Student: The target is an acyl carrier protein from Clostridium.

Target sequence: MNINEYNRFIKIIKEKLPPNFNNLEIKKYFTLSEDLMINSILFYSLLIDIEKNFNITFENVTMDADEYRTVGDLAQYITQLLEEEKSGVK

Starting nanobody sequence: QVQLVESGGGVVQPGRSLRLSCAASGSISRVRLMGWYRQAPGKQRELVASILLRYGVTNYADSVKGRFTISRDNSKNTMYLQMNSLKPEDTAVYYCYALKLLLSSYTEQPYIVYWGQGTQVTVSS

Structure prediction before any mutation:
Amino acid sequence: MNINEYNRFIKIIKEKLPPNFNNLEIKKYFTLSEDLMINSILFYSLLIDIEKNFNITFENVTMDADEYRTVGDLAQYITQLLEEEKSGVK
Amino acid sequence: QVQLVESGGGVVQPGRSLRLSCAASGSISRVRLMGWYRQAPGKQRELVASILLRYGVTNYADSVKGRFTISRDNSKNTMYLQMNSLKPEDTAVYYCYALKLLLSSYTEQPYIVYWGQGTQVTVSS
Repeated sequence: MNINEYNRFIKIIKEKLPPNFNNLEIKKYFTLSEDLMINSILFYSLLIDIEKNFNITFENVTMDADEYRTVGDLAQYITQLLEEEKSGVK
Repeated sequence: QVQLVESGGGVVQPGRSLRLSCAASGSISRVRLMGWYRQAPGKQRELVASILLRYGVTNYADSVKGRFTISRDNSKNTMYLQMNSLKPEDTAVYYCYALKLLLSSYTEQPYIVYWGQGTQVTVSS
């Protein structure tokens, strides 16, 4: 994921956060559920918004924040999907 | 329930320092974020500083960065705001807040916000 893609990803995450997180720098090691307070309902909403923004599909993925524990884990998975699209591997 | 009690406010001259305290009690085990907001007369509440308790990661409003320091003690149930080089524009009621993570993963809002009563800080000559 290049810097522009990563910034778009972080912006989508920030839109799900409480206003009390305003200006907080999002670290890759933050957990989605406990640190960023993204529960299962918000996690589904987050995934949908990512799919629309990046034109990707989360196939055969458990829709539980616990499977993608951290911001970094989710970013890595998105990067893999984007690389697969570029290489034509599906 | 979470109870937050602020202290340490007062009247000081410009350039001086104050230290605010926020004592938290009650069901605090799932409190993940704490911090300070302030409200000057006729203005909306604005974020001053926050601390993510698990890692001690802090965040500051640009207007206070370098002058204010948020911290907590080893017991993790008292938070402080060290306010140095105070200016007249820092005059406000300062509110401690806490975000407590709810146990259920399926609630429409995943947290509850708790507020303290506020403590007045007045910076004037």

Tutor: Every structure and binding outcome we discuss is computed rather than measured.

Student: Numbering sequentially along each chain, take lysine in place of the binder's Leu101, in CDR3. Is this variant a weaker or stronger partner for the target?

Tutor: Apparently neither, in the predictions. Leucine rests against the target's Glu34 and Met37. Lysine's long carbon chain preserves that, reaches Ser33, and ends in a positive charge that pairs with Glu34. The binder's Arg32 also gains a salt bridge to Glu34. Exposed charge pairs compete with water, which may explain the lack of gain. The starting design remains the running best.

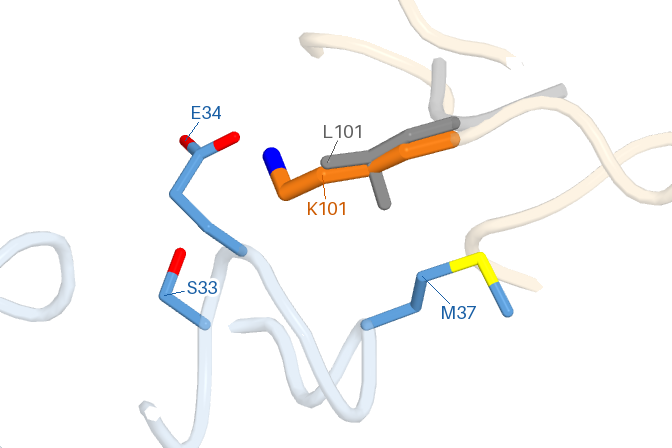
Lysine in place of Leu101, with the old side chain gray, the new one orange, and the target's Ser33, Glu34 and Met37 blue. Here and below, any dashes link polar atoms that lie close in one sampled model; the text counts only contacts that most of the models share.

Student: Any binding benefit from glutamate in place of Arg54, in CDR2, with glutamine in place of Glu108, in CDR3?

Tutor: None. The pair is a predicted liability, and we drop it. Arg54 forms salt bridges with the target's Glu34 and Asp35, though it also lies near the target's positive Arg69. Glutamate finds no lasting contact, while position 108 only grazes the target's Ile41 either way. Reversing a charge beside acidic residues is a plausible cost, but neither substitution is tested alone.

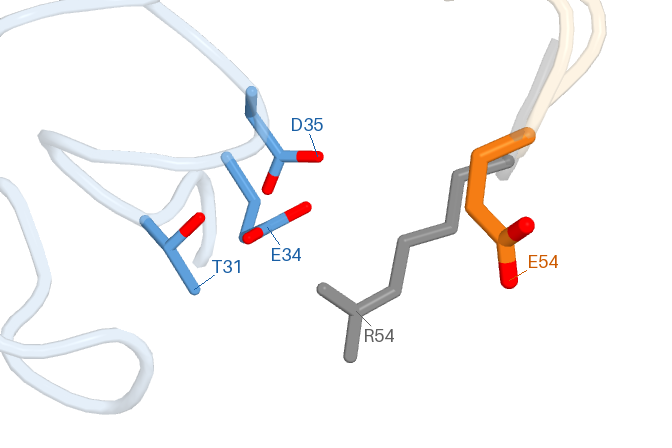
Glutamate in place of Arg54, near the target's Thr31, Glu34 and Asp35.

Student: Is a variant with that same glutamate at 54, plus proline in place of Leu101, predicted to bind the target more strongly?

Tutor: No, it appears comparable, so the running best stands. Glu54 again has no stable partner, and proline keeps leucine's contacts with the target's Glu34 and Met37. The binder's Ser105 loses its hydrogen bonds to the target's Asn39 and Ser40, but Arg32 gains a salt bridge to Glu34, perhaps compensating. So Arg54 is not indispensable in every setting.

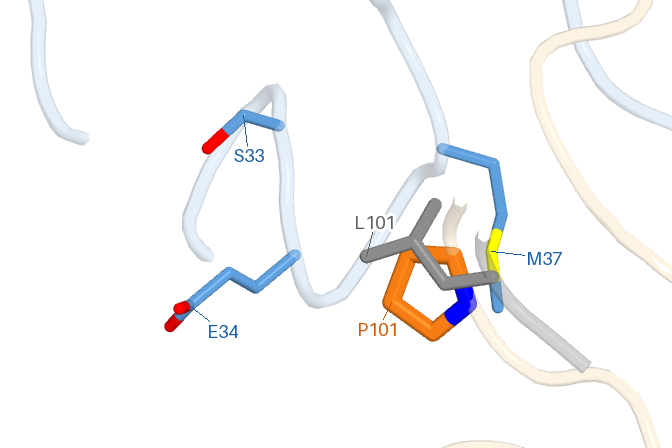
Proline in place of Leu101, beside the target's Ser33, Glu34 and Met37.

Student: Does threonine in place of Ser105, in CDR3, make a weaker or stronger partner?

Tutor: Neither, as modelled, and it isn't kept. Serine uses its backbone to hydrogen-bond with the target's Asn39 and with the backbone of Ser40. Threonine, which adds a methyl branch, retains the Ser40 bond and loses the Asn39 bond at no evident cost.

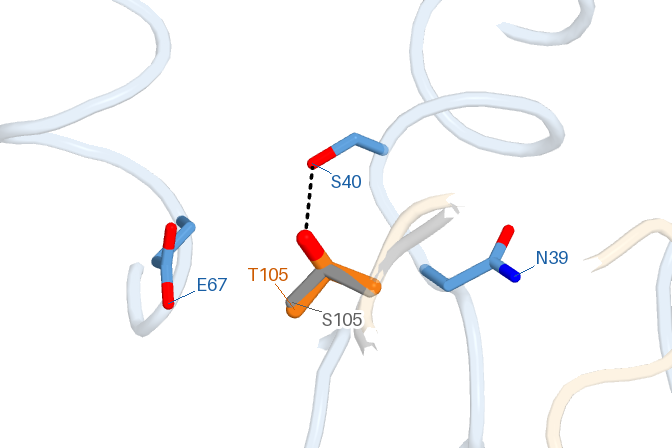
Threonine in place of Ser105, with the target's Asn39, Ser40 and Glu67.

Student: Any binding benefit from alanine in place of Ser105?

Tutor: No predicted benefit, no harm. Alanine lacks serine's hydroxyl, yet the hydrogen bonds to the target's Asn39 and Ser40 survive, since they come from the binder's backbone. That suggests the hydroxyl contributes little. The running best is unchanged.

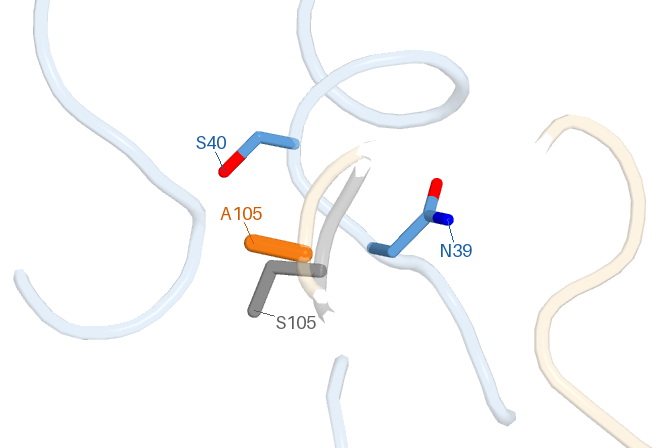
Alanine in place of Ser105, beside the target's Asn39 and Ser40.

Student: Is the variant with glutamine in place of Ser105 predicted to bind more strongly?

Tutor: Yes, it appears to bind more strongly, and it becomes the running best. The backbone bonds remain, while the longer side chain lies against the target's Asn39 and adds a hydrogen bond to the backbone of Ser40. Glutamine probably succeeds through reach, placing a polar group where serine, threonine and alanine cannot.

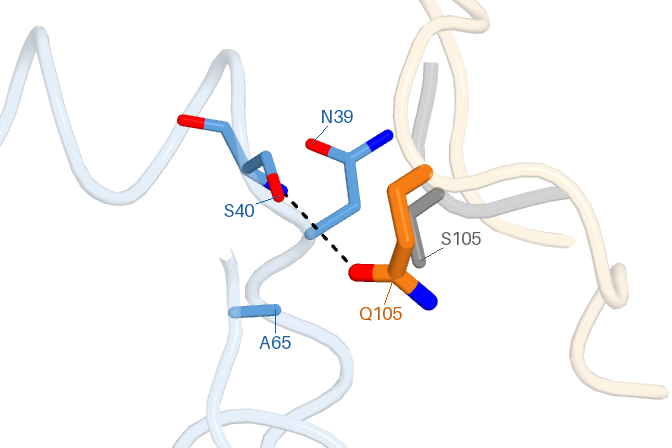
Glutamine in place of Ser105, with the target's Asn39, Ser40 and Ala65.

Student: With Gln105 carried forward, does phenylalanine in place of Leu33, in CDR1, make a weaker or stronger partner?

Tutor: Stronger, the predictions say, so this is the new running best. Leucine touches the target's Asn20 and Phe21. The larger ring gives up Asn20 but spans Phe21, Leu24 and Met37, a hydrophobic patch that it plausibly fills better. The surroundings shift too: the binder's Tyr37 gains a hydrogen bond to the backbone of the target's Pro19, and the binder's Asn59 loses one to that of the target's Asn22.

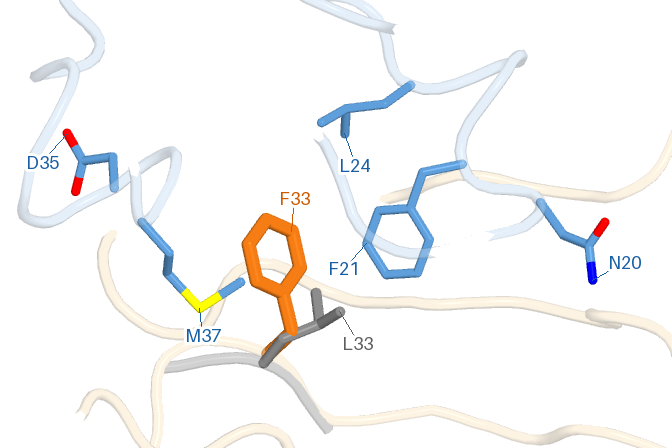
Phenylalanine in place of Leu33, among the target's Asn20, Phe21, Leu24, Asp35 and Met37.

Student: Any binding benefit from methionine in place of Val57, in CDR2, with tyrosine in place of Pro110, in CDR3?

Tutor: None. They are a large predicted liability, and both are discarded. Methionine keeps valine's contact with the target's Phe30 and adds Leu24. Proline sits against the target's Met37, Asn39 and Leu42; tyrosine loses Leu42 and picks up Ser33 and Ile38. The new contacts don't explain such a drop. Proline restricts the backbone, so removing it may unsettle the loop, but either substitution could be responsible.

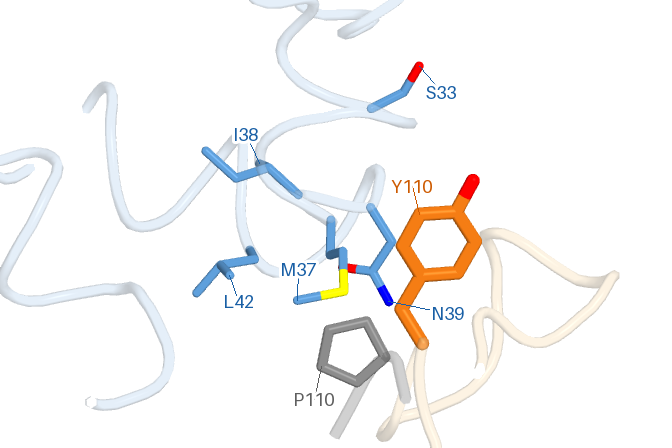
Tyrosine in place of Pro110, with the target's Ser33, Met37, Ile38, Asn39 and Leu42.

Student: Now that Phe33 and Gln105 are present, is lysine in place of Leu101 predicted to bind more strongly?

Tutor: No, it appears to bind more weakly, so leucine stays. Here leucine contacts the target's Met37, and lysine keeps that while again forming a salt bridge with Glu34. Elsewhere, though, the binder's Tyr37, Leu47 and Tyr60 lose their respective contacts with the target's Pro19, Phe21 and Asn23. Those losses may outweigh the charge pair. A substitution that is neutral in one design can be costly in another.

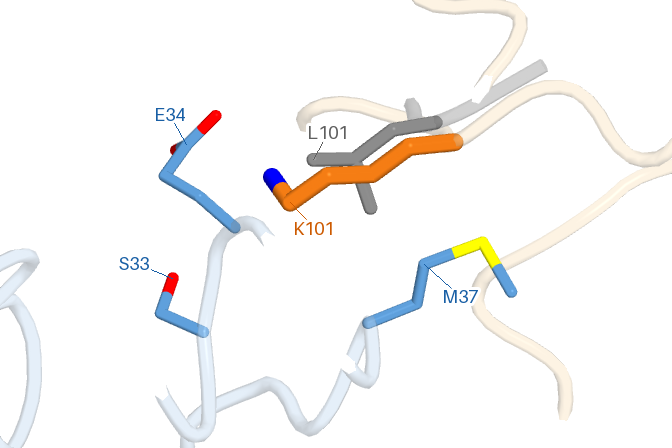
Lysine in place of Leu101, next to the target's Ser33, Glu34 and Met37.

Student: Consider phenylalanine in place of Tyr97 and glycine in place of Ser104, both in CDR3. Weaker or stronger?

Tutor: Apparently neither, by computation, and we keep the running best. Tyr97 only brushes the target's Phe21, whereas phenylalanine settles against Asn20. Ser104 hardly meets the target's Asn39, whereas flexible glycine makes a backbone hydrogen bond to it. Meanwhile the binder's Phe33 trades the target's Leu24 and Met37 for Asn20, so gains and losses may cancel.

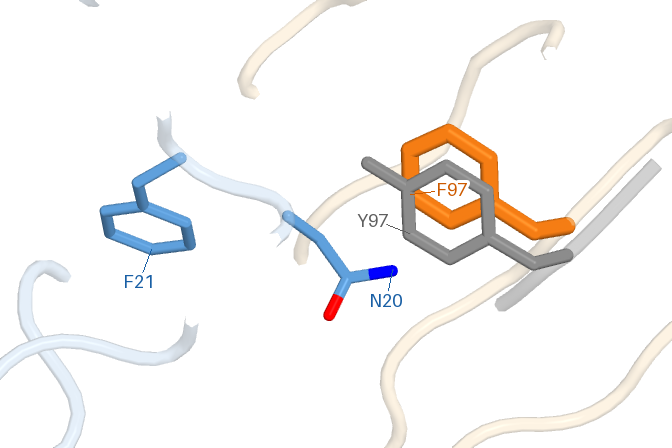
Phenylalanine in place of Tyr97, near the target's Asn20 and Phe21.

Student: Any binding benefit from valine in place of Tyr55, in CDR2, with leucine in place of Tyr97?

Tutor: Yes, a predicted benefit, and both enter the running best. Tyr55 lies against the target's Tyr29, Phe30 and Asp35, hydrogen-bonding to the last. Valine keeps only the contacts with the aromatic residues. Leu97, like the tyrosine it replaces, makes just glancing contact, now with the target's Asn20. Elsewhere, the binder's Tyr37 gains a hydrogen bond to Asn20 and its Leu52 reaches the target's Phe21, though Arg32 and Phe33 shed some contacts. Smaller side chains may let the surfaces settle together better, but we can't credit either substitution alone.

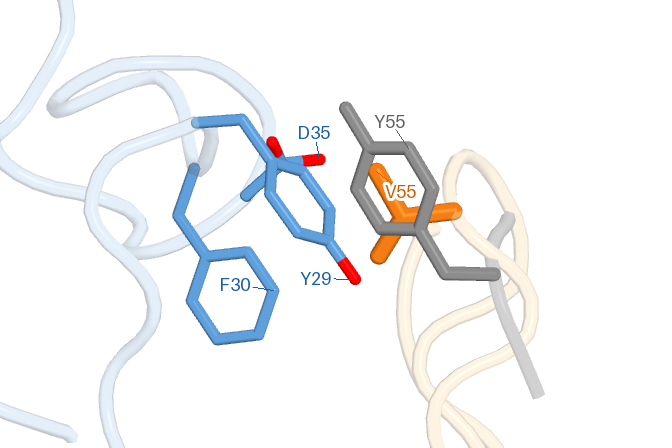
Valine in place of Tyr55, with the target's Tyr29, Phe30 and Asp35.

Student: Is the variant with asparagine in place of Arg32, in CDR1, predicted to bind more strongly?

Tutor: No, it appears comparable, and arginine stays. The salt bridge to the target's Glu34 gives way to a hydrogen bond with that residue's backbone, and the binder's Pro110 loses touch with the target's Met37. A neutral polar group seems to serve about as well as a positive charge here.

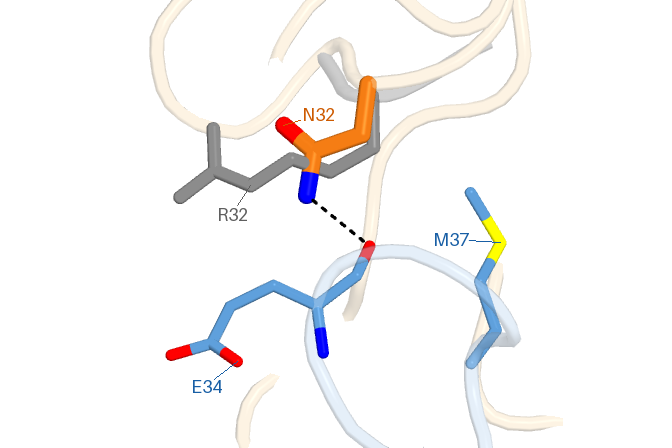
Asparagine in place of Arg32, near the target's Glu34 and Met37.

Student: Does tyrosine in place of Leu52, in CDR2, make a weaker or stronger partner?

Tutor: Far weaker, as predicted, so it is set aside. Leucine nestles among the target's Phe21, Leu24 and Phe30. With tyrosine, no reliable bound arrangement emerges, leaving no new contacts to interpret. A reasonable inference is that the bulky, hydroxyl-tipped ring doesn't fit this hydrophobic space.

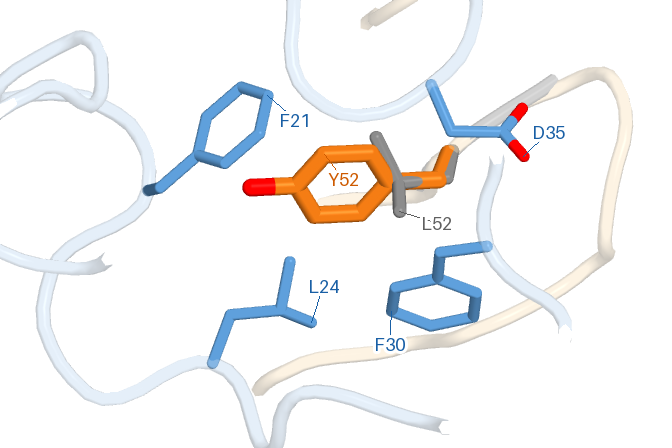
Tyrosine in place of Leu52, overlaid on the earlier design's pose, with the target's Phe21, Leu24, Phe30 and Asp35.

Student: Any binding benefit from phenylalanine in place of Tyr106 and serine in place of Thr107, both in CDR3?

Tutor: No benefit and no harm are expected, so the running best holds. Tyr106 skims the target's Asn39 and Ile41, while phenylalanine makes fuller contact with Ile41. Serine retains threonine's hydrogen bond to Asn39, which comes from the binder's backbone. The lost hydroxyl and methyl seem dispensable, at least together.

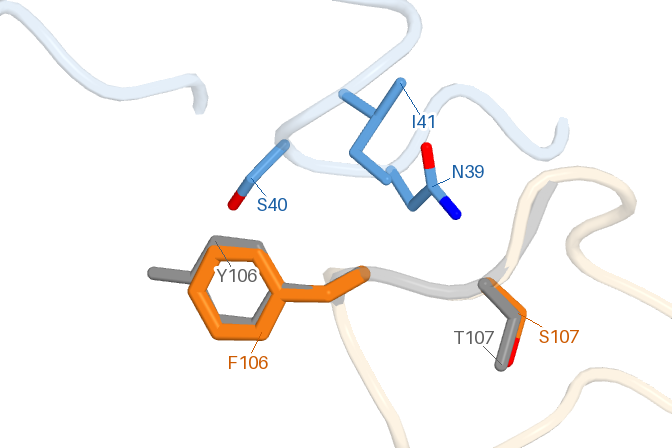
Phenylalanine in place of Tyr106 and serine in place of Thr107, beside the target's Asn39, Ser40 and Ile41.

Student: Is the variant with aspartate in place of Leu52 predicted to bind more strongly?

Tutor: No, it appears to bind far more weakly, and leucine stays. Again the complex cannot be placed with confidence. Aspartate would put a charge where leucine meets the target's Phe21, Leu24 and Phe30, with the acidic Asp35 nearby. Taken with tyrosine, this suggests the site needs both moderate size and a nonpolar surface.

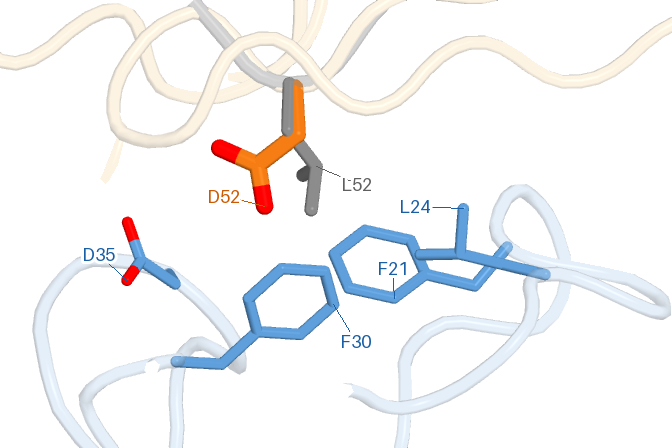
Aspartate in place of Leu52, overlaid on the earlier design's pose, with the target's Phe21, Leu24, Phe30 and Asp35.

Student: What about aspartate in place of Leu99 with phenylalanine in place of Tyr111, both in CDR3: weaker or stronger?

Tutor: Much weaker, in the model, and neither is kept. Leu99 lies against the target's Pro18, Asn20 and Met37. Aspartate hydrogen-bonds to Asn20 and still touches Met37, but loses Pro18. Phenylalanine preserves tyrosine's contacts with Pro18 and Met37, while the binder's Gln105 loses a backbone bond to the target's Ile41. A charge in nonpolar surroundings is the likelier cause, though the pairing leaves that unproven.

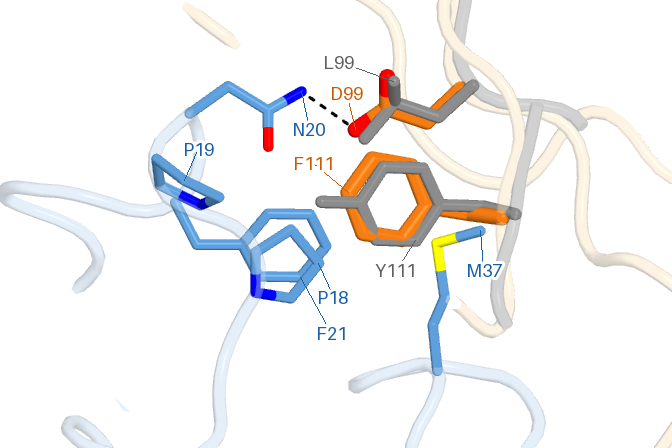
Aspartate in place of Leu99 and phenylalanine in place of Tyr111, with the target's Pro18, Pro19, Asn20, Phe21 and Met37.

Student: Which design comes out best overall?

Tutor: The one carrying Phe33, Val55, Leu97 and Gln105. It is predicted to bind far better than the start, with a confidently modelled interface.

Final sequence: QVQLVESGGGVVQPGRSLRLSCAASGSISRVRFMGWYRQAPGKQRELVASILLRVGVTNYADSVKGRFTISRDNSKNTMYLQMNSLKPEDTAVYYCLALKLLLSQYTEQPYIVYWGQGTQVTVSS

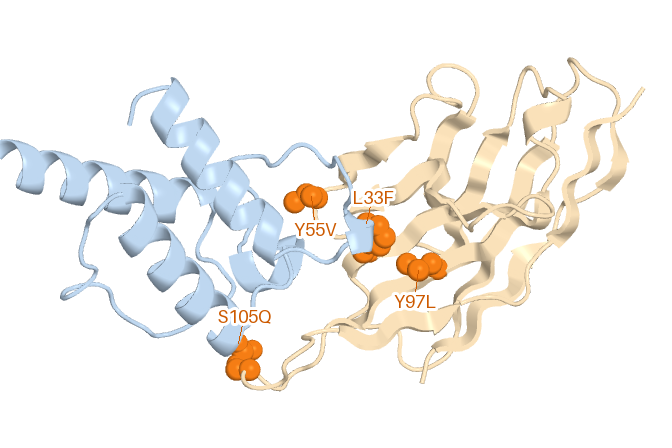
The final complex, with the target pale blue, the binder pale orange, and side chains that differ from the start as orange spheres.

Student: So what does this target want from a binder?

Tutor: The predictions favor well-fitted hydrophobic side chains. The binder's Leu52 meets the target's Phe21, Leu24 and Phe30, supported by an aromatic ring at 33 and small valines at 55 and 57. The binder's Leu99, Leu101, Pro110 and Tyr111 gather around the target's Met37.

Among polar contacts, they favor glutamine at binder position 105, long enough to hydrogen-bond to the target's Ser40, alongside a backbone bond from 107 to the target's Asn39. The binder's Arg32 and Arg54 pair with the target's Glu34 and Asp35, but each can be replaced in some setting, and lysine at 101 brings no predicted gain.

Above all, the predictions argue against a bulky polar ring or a negative charge at 52. Aspartate at 99 and tyrosine at 110 also deserve caution, though each is seen only alongside another substitution.